Researcher: The site on YbeY, an endoribonuclease from Acinetobacter baumannii, mixes exposed greasy side chains with acidic ones. How does a binder cover the former without leaving the charges stranded? Ours is a helical minibinder of 94 residues.

Target: MKISLSLQQDFQSPELELKRAQLKKIIETTLRHVGYKEDCEIGIACVDLEESHQLNLQYREKDKPTNALSFPSDIPEEVLPMLDALPLGDLVICIPVVLQEALEQKKTAQNHFAHLLVHGVLHLLGYDHETSDEDAEEMEGLEIEILAKLNIANPYQE

Starting binder: SERLRRALRNPNSRIFKIMFRRHVRVLLEVKRRIQRDGGDPGQMAILTRFHEYLKELFGAHREFLRGLFRRLLATGDVEASRREFNAFYRRVYQ

A model of the two together, with the target as the first chain:
């Protein structure tokens, strides 16, 4: 499985160093866990509070920044077989929110980011935690199992 | 989707720029696949429907995008297409 990652770090913090190889490992672990085996493409943009706020207001009609937004590729299914790699979509991750949440939840910034990346990839694959309690429990269960493979503690414990 | 089409009404948004670049790249990959497969009629029909899909998706810039996609399909020059889009973007939104 080849993962083509486009990483745009428009906001960076010394408290959270992001390496492409680490991000690809998290994405691959997620994809393999759910049985995905195809070559793929995914974009990740690391943004500030202002851009997260504008995007969240525009796309979800919520007047506040958020930790992560998932934007599926929206390529018609009939086109997909003609592509060498499947476009999963893009994640926009607000680094200041990630840092603040990690402090509040007493997690390392690295582990919290990894959880949000797993969460975002599952969203790009079509999992949803906002449609029903059963869907939320399924998605959370996958996240716990995937993070365990990355040696990261259950983020929903307590 | 309706949420995505609404979000693409703002050409200054990160999502517009990301989606435009992705769809241009995908369009070129489809063209290259058809060439490799010898001009298969089923694949050409898919290309036609995909081209119409792109015009609807980026409707706020339909006339410019129609010309851009046509030139891209004729030349296969992704970098020229990116330069044309960036020049258009600067003229309209700056």
């Amino acid at each position: 499985m080849k993962i083509s990652l486009s990483l745009q770090q428009d906001f960076q913090s010394p408290e959270l160093e992001l390496k492409r190889a680490q991000l690809k490992k998290i994405i691959e672990t997620t994809l393999r866990h759910v049985g995905y085996k195809e070559d793929c493409e995914i974009g990740i943009a690391c943004v500030d509070l202002e851009e997260s706020h504008q995007l969240n207001l525009q796309y979800r009609e919520k007047d506040k920044p958020t930790n992560a937004l998932s934007f599926p590729s929206d390529i018609p299914e009939e086109v997909l077989p003609m592509l060498d790699a499947l476009p999963l979509g893009d994640l926009v991750i607000c680094i200041p929110v990630v840092l603040q949440e990690a402090l509040e939840q007493k997690k390392t910034a690295q582990n919290h980011f990894a959880h949000l990346l797993v969460h975002g990839v599952l969203h790009l694959l079509g999992y949803d935690h906002e449609t029903s309690d059963e869907d939320a429990e399924e998605m959370e269960g996958l996240e716990i199992e995937i993070l365990a493979k990355l040696n990261i503690a259950n983020p929903y414990q307590e | 989707s309706e949420r995505l089409r609404r979000a693409l009404r703002n050409p200054n948004s990160r999502i517009f720029k990301i989606m435009f670049r992705r769809h241009v790249r995908v369009l070129l990959e489809v063209k290259r696949r058809i060439q490799r497969d010898g001009g298969d009629p089923g694949q050409m029909a898919i290309l036609t429907r995909f081209h119409e899909y792109l015009k609807e998706l980026f409707g706020a810039h339909r006339e410019f995008l129609r010309g851009l996609f046509r030139r891209l399909l004729a030349t296969g020059d992704v970098e020229a297409s990116r330069r044309e889009f960036n020049a258009f973007y600067r003229r309209v939104y700056q």

Modeller: All structures and binding effects here are computed predictions, not measurements. The binder's second and third helices lie along the target's hydrophobic stretch from F71 to L83, while binder arginines pair with surrounding acids. Its first helix reaches target Y59 and D74.

Researcher: Take R3K with M19F. Is binding increased, decreased or unchanged?

Modeller: Increased, by prediction. In the first helix, K3 rests against target Y59 as the arginine did. In the second, M19 only grazed target P72, S73 and D74, whereas F19 settles against F71, P72 and D74. A rigid ring may cover that surface better, though the replacements are not separated. Both carry forward into the running best.

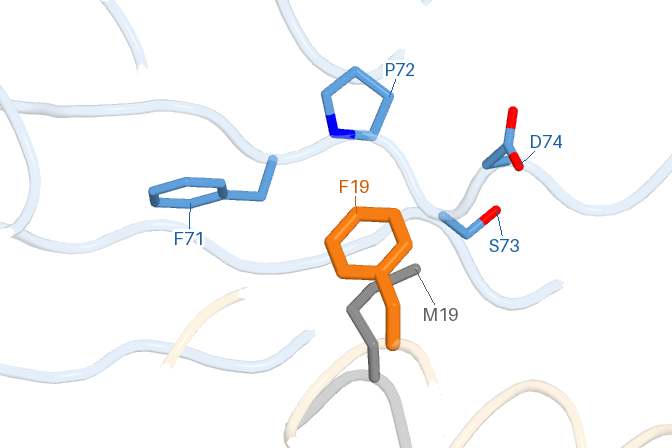
M19F beside target F71, P72, S73 and D74, with the old side chain gray, the new one orange and target residues blue. Only one of the repeated predictions is pictured each time, with dashes for its possible hydrogen bonds; the text goes by what most predictions agree on, which may be fewer bonds.

Researcher: With I15N, does the binder still hold on as well?

Modeller: Yes, about as well in the prediction. I15, in the second helix, touches target L55, Y59 and F71. Asparagine keeps only F71, and binder F19 loses target D74. Those contacts seem dispensable, but with no gain, the replacement is not kept.

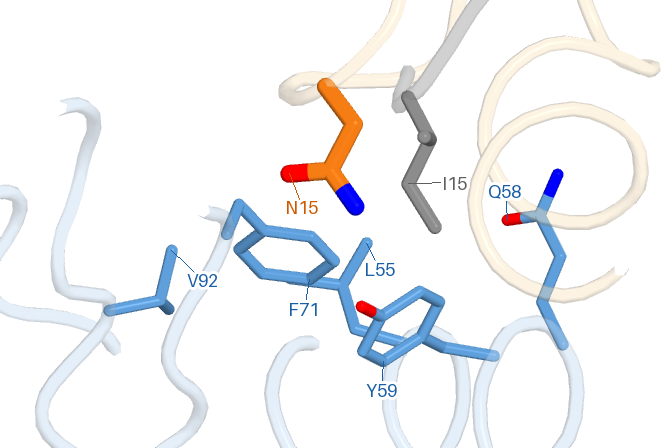
I15N with target L55, Q58, Y59, F71 and V92.

Researcher: Where does F50V stand relative to the running best?

Modeller: Behind it in predicted binding. F50, in the third helix, covers target P76 and V79, while valine reaches only V79 and is probably too short. The first helix also loses contacts with target Y59, E61 and D74, although the second gains some with Q58 and F71.

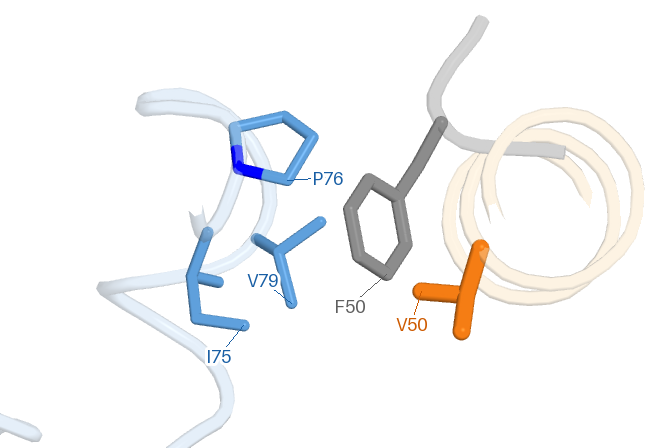
F50V with target I75, P76 and V79.

Researcher: How would you classify F19M with F50D?

Modeller: Predicted binding is greatly decreased. No reliable bound arrangement emerges, so the new contacts cannot be described. Both rings that lay against the target are gone. A carboxylate facing hydrophobic P76 and V79 is plausibly costly, since it would shed water without gaining a partner, but this design cannot divide the blame.

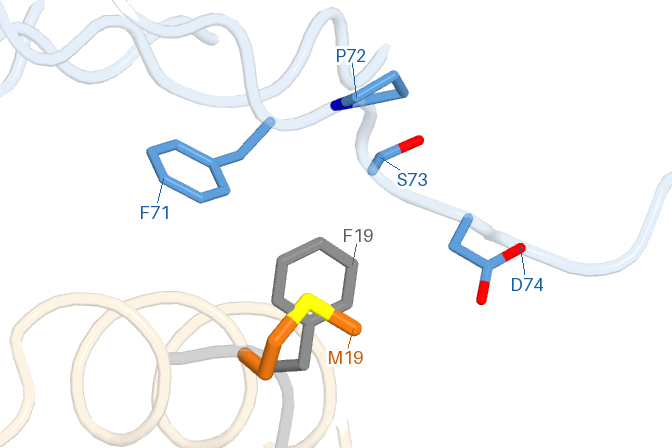
F19M with target F71, P72, S73 and D74.

Researcher: Does the design with R25H and Y53H keep its grip?

Modeller: Yes, its modelled grip is about the same. In the second helix, H25 makes a hydrogen bond to target E41 in place of arginine's salt bridge. In the third, H53 preserves tyrosine's hydrogen bond to target D74 and its contact with P76. Histidine apparently does enough of both jobs, though binder E29 loses target L83 and D84. Neither replacement is kept.

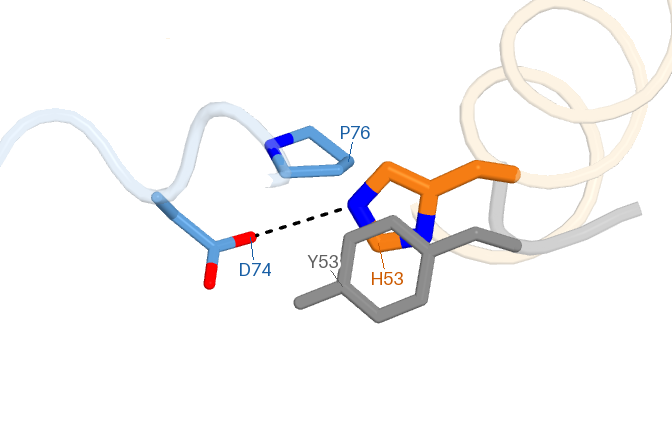
Y53H with target D74 and P76.

Researcher: Where does F19Y place?

Modeller: Level with the running best, as computed. Tyrosine keeps the ring against target F71 and D74 and hydrogen-bonds to the backbone of P72. Other contacts form with target Q58 and P72, while binder K3 leaves Y59. A new hydrogen bond need not pay, since its partners give up bonds to water. F19 stays.

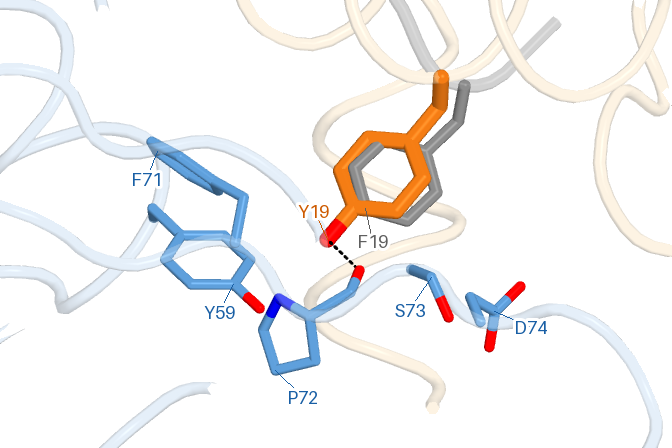
F19Y with target Y59, F71, P72, S73 and D74.

Researcher: What is the effect of I46Y?

Modeller: A large decrease in predicted binding. I46, in the third helix, fits against target E78, V79 and M82. Tyrosine meets P76 and V79 instead, and more distant contacts with target Y59, D74 and D84 disappear. I infer that the long ring cannot fit the isoleucine's space and shifts the binder.

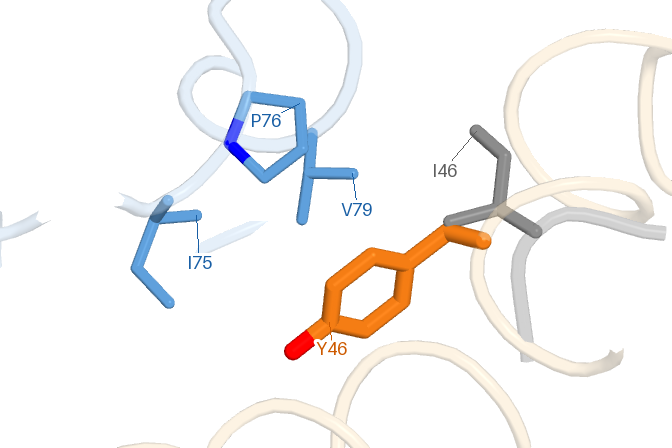
I46Y with target I75, P76 and V79, the old binder laid onto the new pose.

Researcher: Does F50K hold on as well as the running best?

Modeller: No, it is predicted to hold far less well. Where phenylalanine covered target P76 and V79, lysine merely brushes I75 and P76. Binder Y53 also loses P76, and binder H23 loses its hydrogen bond to target D74. As with aspartate, charge seems ill suited to this greasy patch.

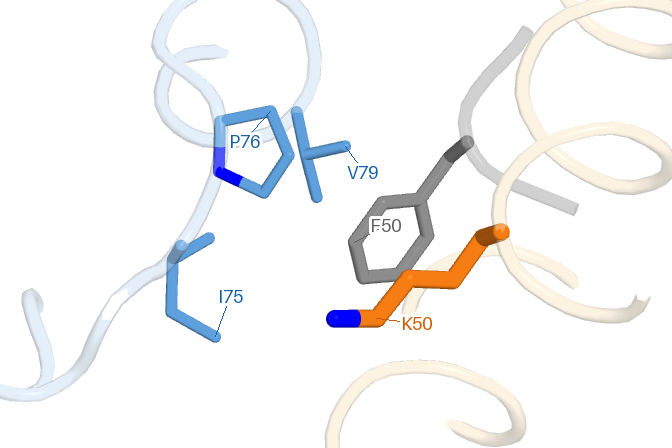
F50K with target I75, P76 and V79.

Researcher: Where do S13G and I34L together stand?

Modeller: Behind the running best, by prediction. Binder S13, in a loop, skims target Q58, and glycine has no lasting contact. In the second helix, L34 touches target M82 as isoleucine did. Other binder residues gain contact with Q58, while binder R36 loses its salt bridge to target D84. Glycine might loosen the loop, but neither replacement is isolated.

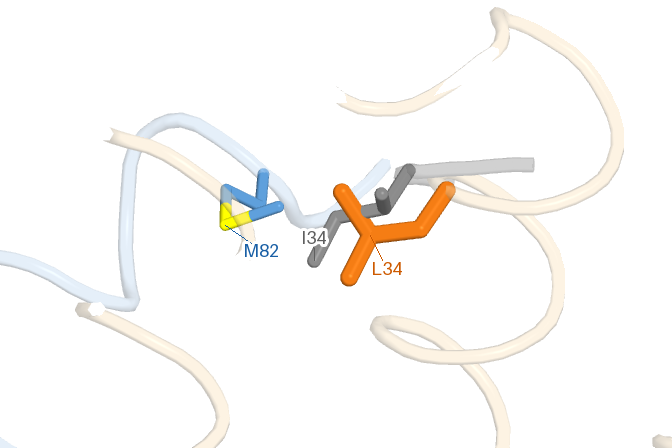
I34L with target M82.

Researcher: How would you classify S13G with I15V?

Modeller: Computed binding is decreased. G13 again has no stable partner, V15 keeps target F71 but loses L55 and Y59, and binder K3 leaves Y59. Asparagine lost the same contacts at position 15 without a penalty, so suspicion falls on the glycine, shared with the previous design but never tried alone.

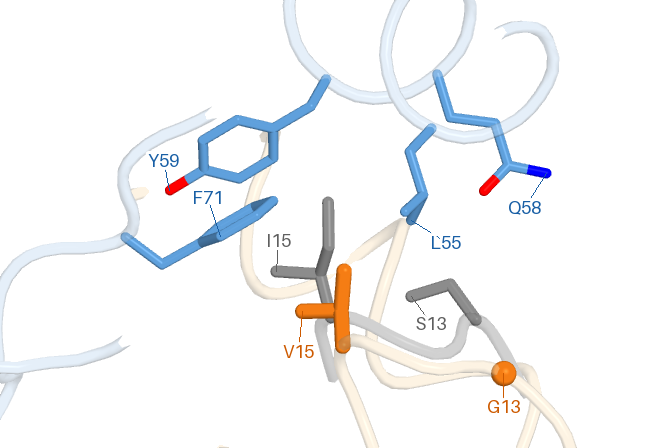
I15V and S13G with target L55, Q58, Y59 and F71.

Researcher: With I15T and I34W, does it hold on as well?

Modeller: Yes, about as well in the model. T15 retains only target F71, W34 has just a glancing contact with target M82, and binder R22 gains a hydrogen bond to the backbone of target S73. Both positions appear tolerant, which adds to the suspicion about glycine. The running best is unchanged.

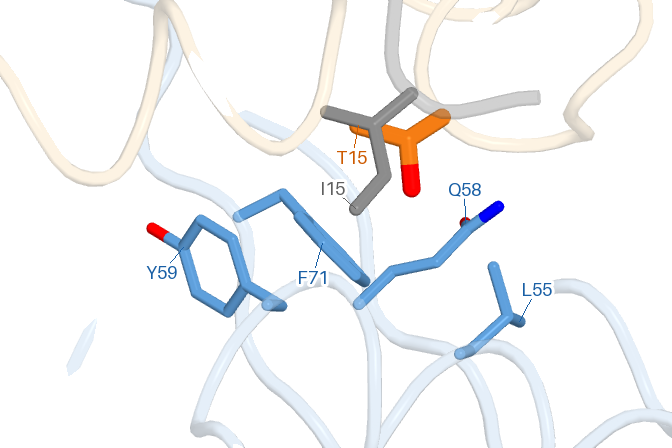
I15T with target L55, Q58, Y59 and F71.

Researcher: Where does A7I stand?

Modeller: Ahead of the running best in predicted binding. A7, in the first helix, reaches only target Y59, while isoleucine lies against Q58, Y59 and F71. Binder R6 trades its salt bridge with target E61 for a hydrogen bond to the Q58 backbone, and binder F19 loses target D74. The larger hydrophobic side chain probably fills space beside the target's rings. A7I carries forward.

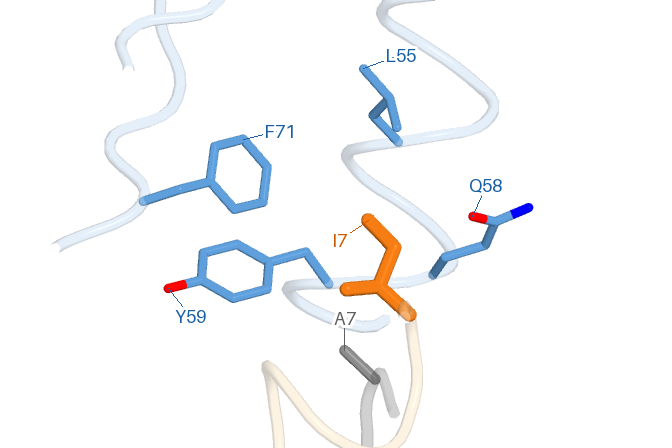
A7I with target L55, Q58, Y59 and F71.

Researcher: What is the effect of S1H with F19L?

Modeller: Predicted binding is sharply decreased. S1, at the binder's tip, grazed target D74, and F19 lay against target F71. Neither new residue keeps a consistent contact, though binder Y53 gains a hydrogen bond to the D74 backbone. Branched leucine may fit poorly here, but the histidine could also contribute.

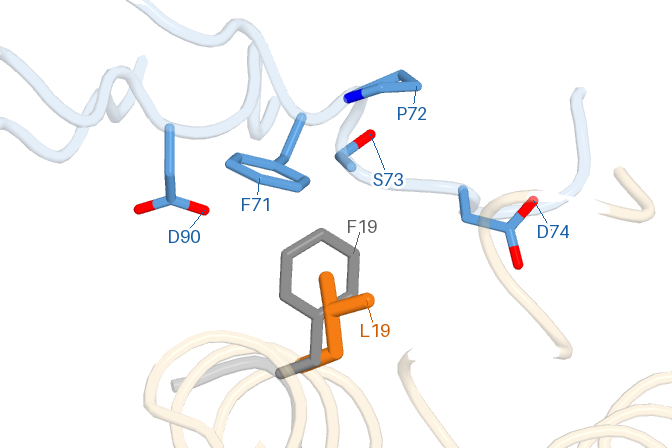
F19L with target F71, P72, S73, D74 and D90.

Researcher: Does the design with F19M and R82E hold on as well?

Modeller: Yes, its expected hold is about the same. Binder position 82, in the fifth helix, has no persistent target contact either way. M19 gives up target F71 and lightly touches P72, S73 and D74, while binder R22 and H23 gain contacts with target G89 and S73. So the ring is not essential in this design, perhaps because I7 now covers F71. Losing that contact therefore seems insufficient to explain the leucine result. Neither replacement is kept.

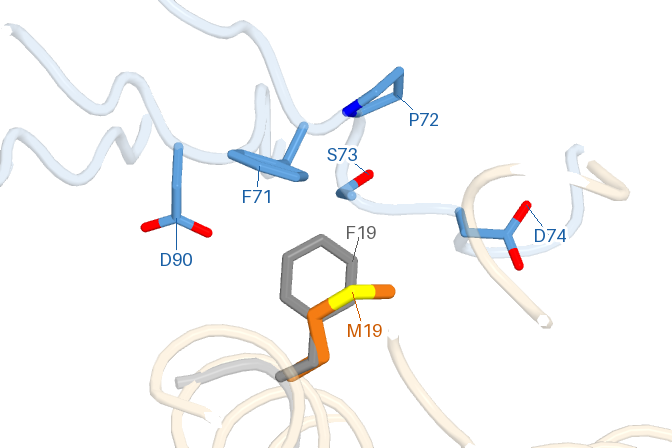
F19M with target F71, P72, S73, D74 and D90.

Researcher: Where does F50L place?

Modeller: Level with the running best, by prediction. F50 now touches target I75, P76 and V79, and leucine keeps P76 and V79. Given valine and the charged replacements, this position seems to need hydrophobic reach more than aromaticity. F50 stays.

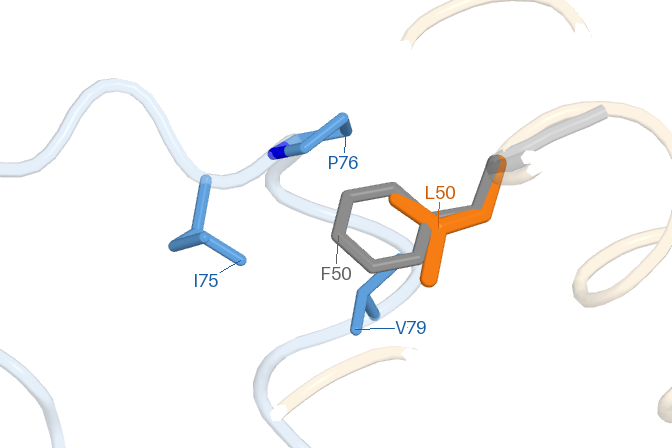
F50L with target I75, P76 and V79.

Researcher: How would you classify R49K?

Modeller: Predicted binding is essentially unchanged. Lysine preserves this third-helix salt bridge to target E78, so either positive group appears to serve. Binder R14 loses some close contact with target E51, and R49 stays.

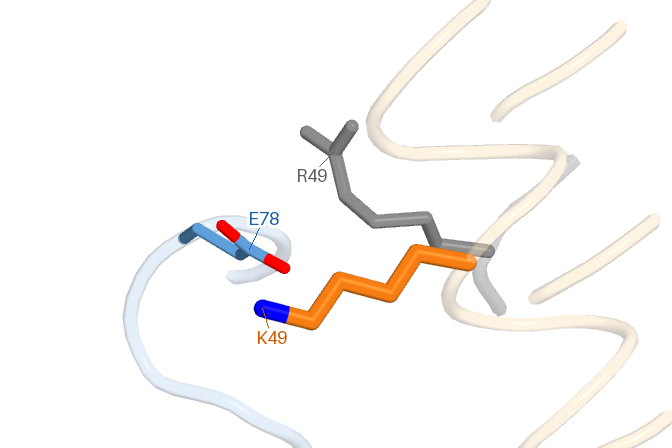
R49K with target E78.

Researcher: Which design is best overall, and what does this target want?

Modeller: The one with R3K, A7I and M19F, which has a confidently modelled interface and is predicted to bind far better than the start.

Final binder: SEKLRRILRNPNSRIFKIFFRRHVRVLLEVKRRIQRDGGDPGQMAILTRFHEYLKELFGAHREFLRGLFRRLLATGDVEASRREFNAFYRRVYQ

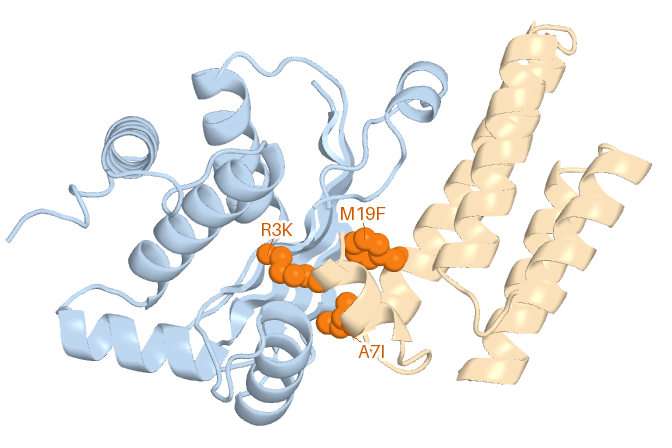
The whole final complex, target pale blue and binder pale orange, with side chains that differ from the start as orange spheres.

Modeller: The predictions favor hydrophobic cover in two places. Near target Y59 and F71, they favor isoleucine at binder position 7, with phenylalanine or tyrosine at 19, though methionine can serve alongside I7. Along target I75 to M82, they favor isoleucine over tyrosine at binder position 46, and phenylalanine or leucine at 50.

Around these patches, binder position 49 takes either positive residue opposite target E78, and histidine can supply the hydrogen bonds at 25 and 53. Binder R14 pairs with target D10 and E51, and R22 with D90, though neither is varied. Positions 15 and 34 look permissive.

The predictions argue against a charged or short side chain at binder position 50 and a bulky ring at 46. Less certainly, since each comes only with another replacement, they disfavor glycine at 13, and leucine at 19 paired with histidine at 1.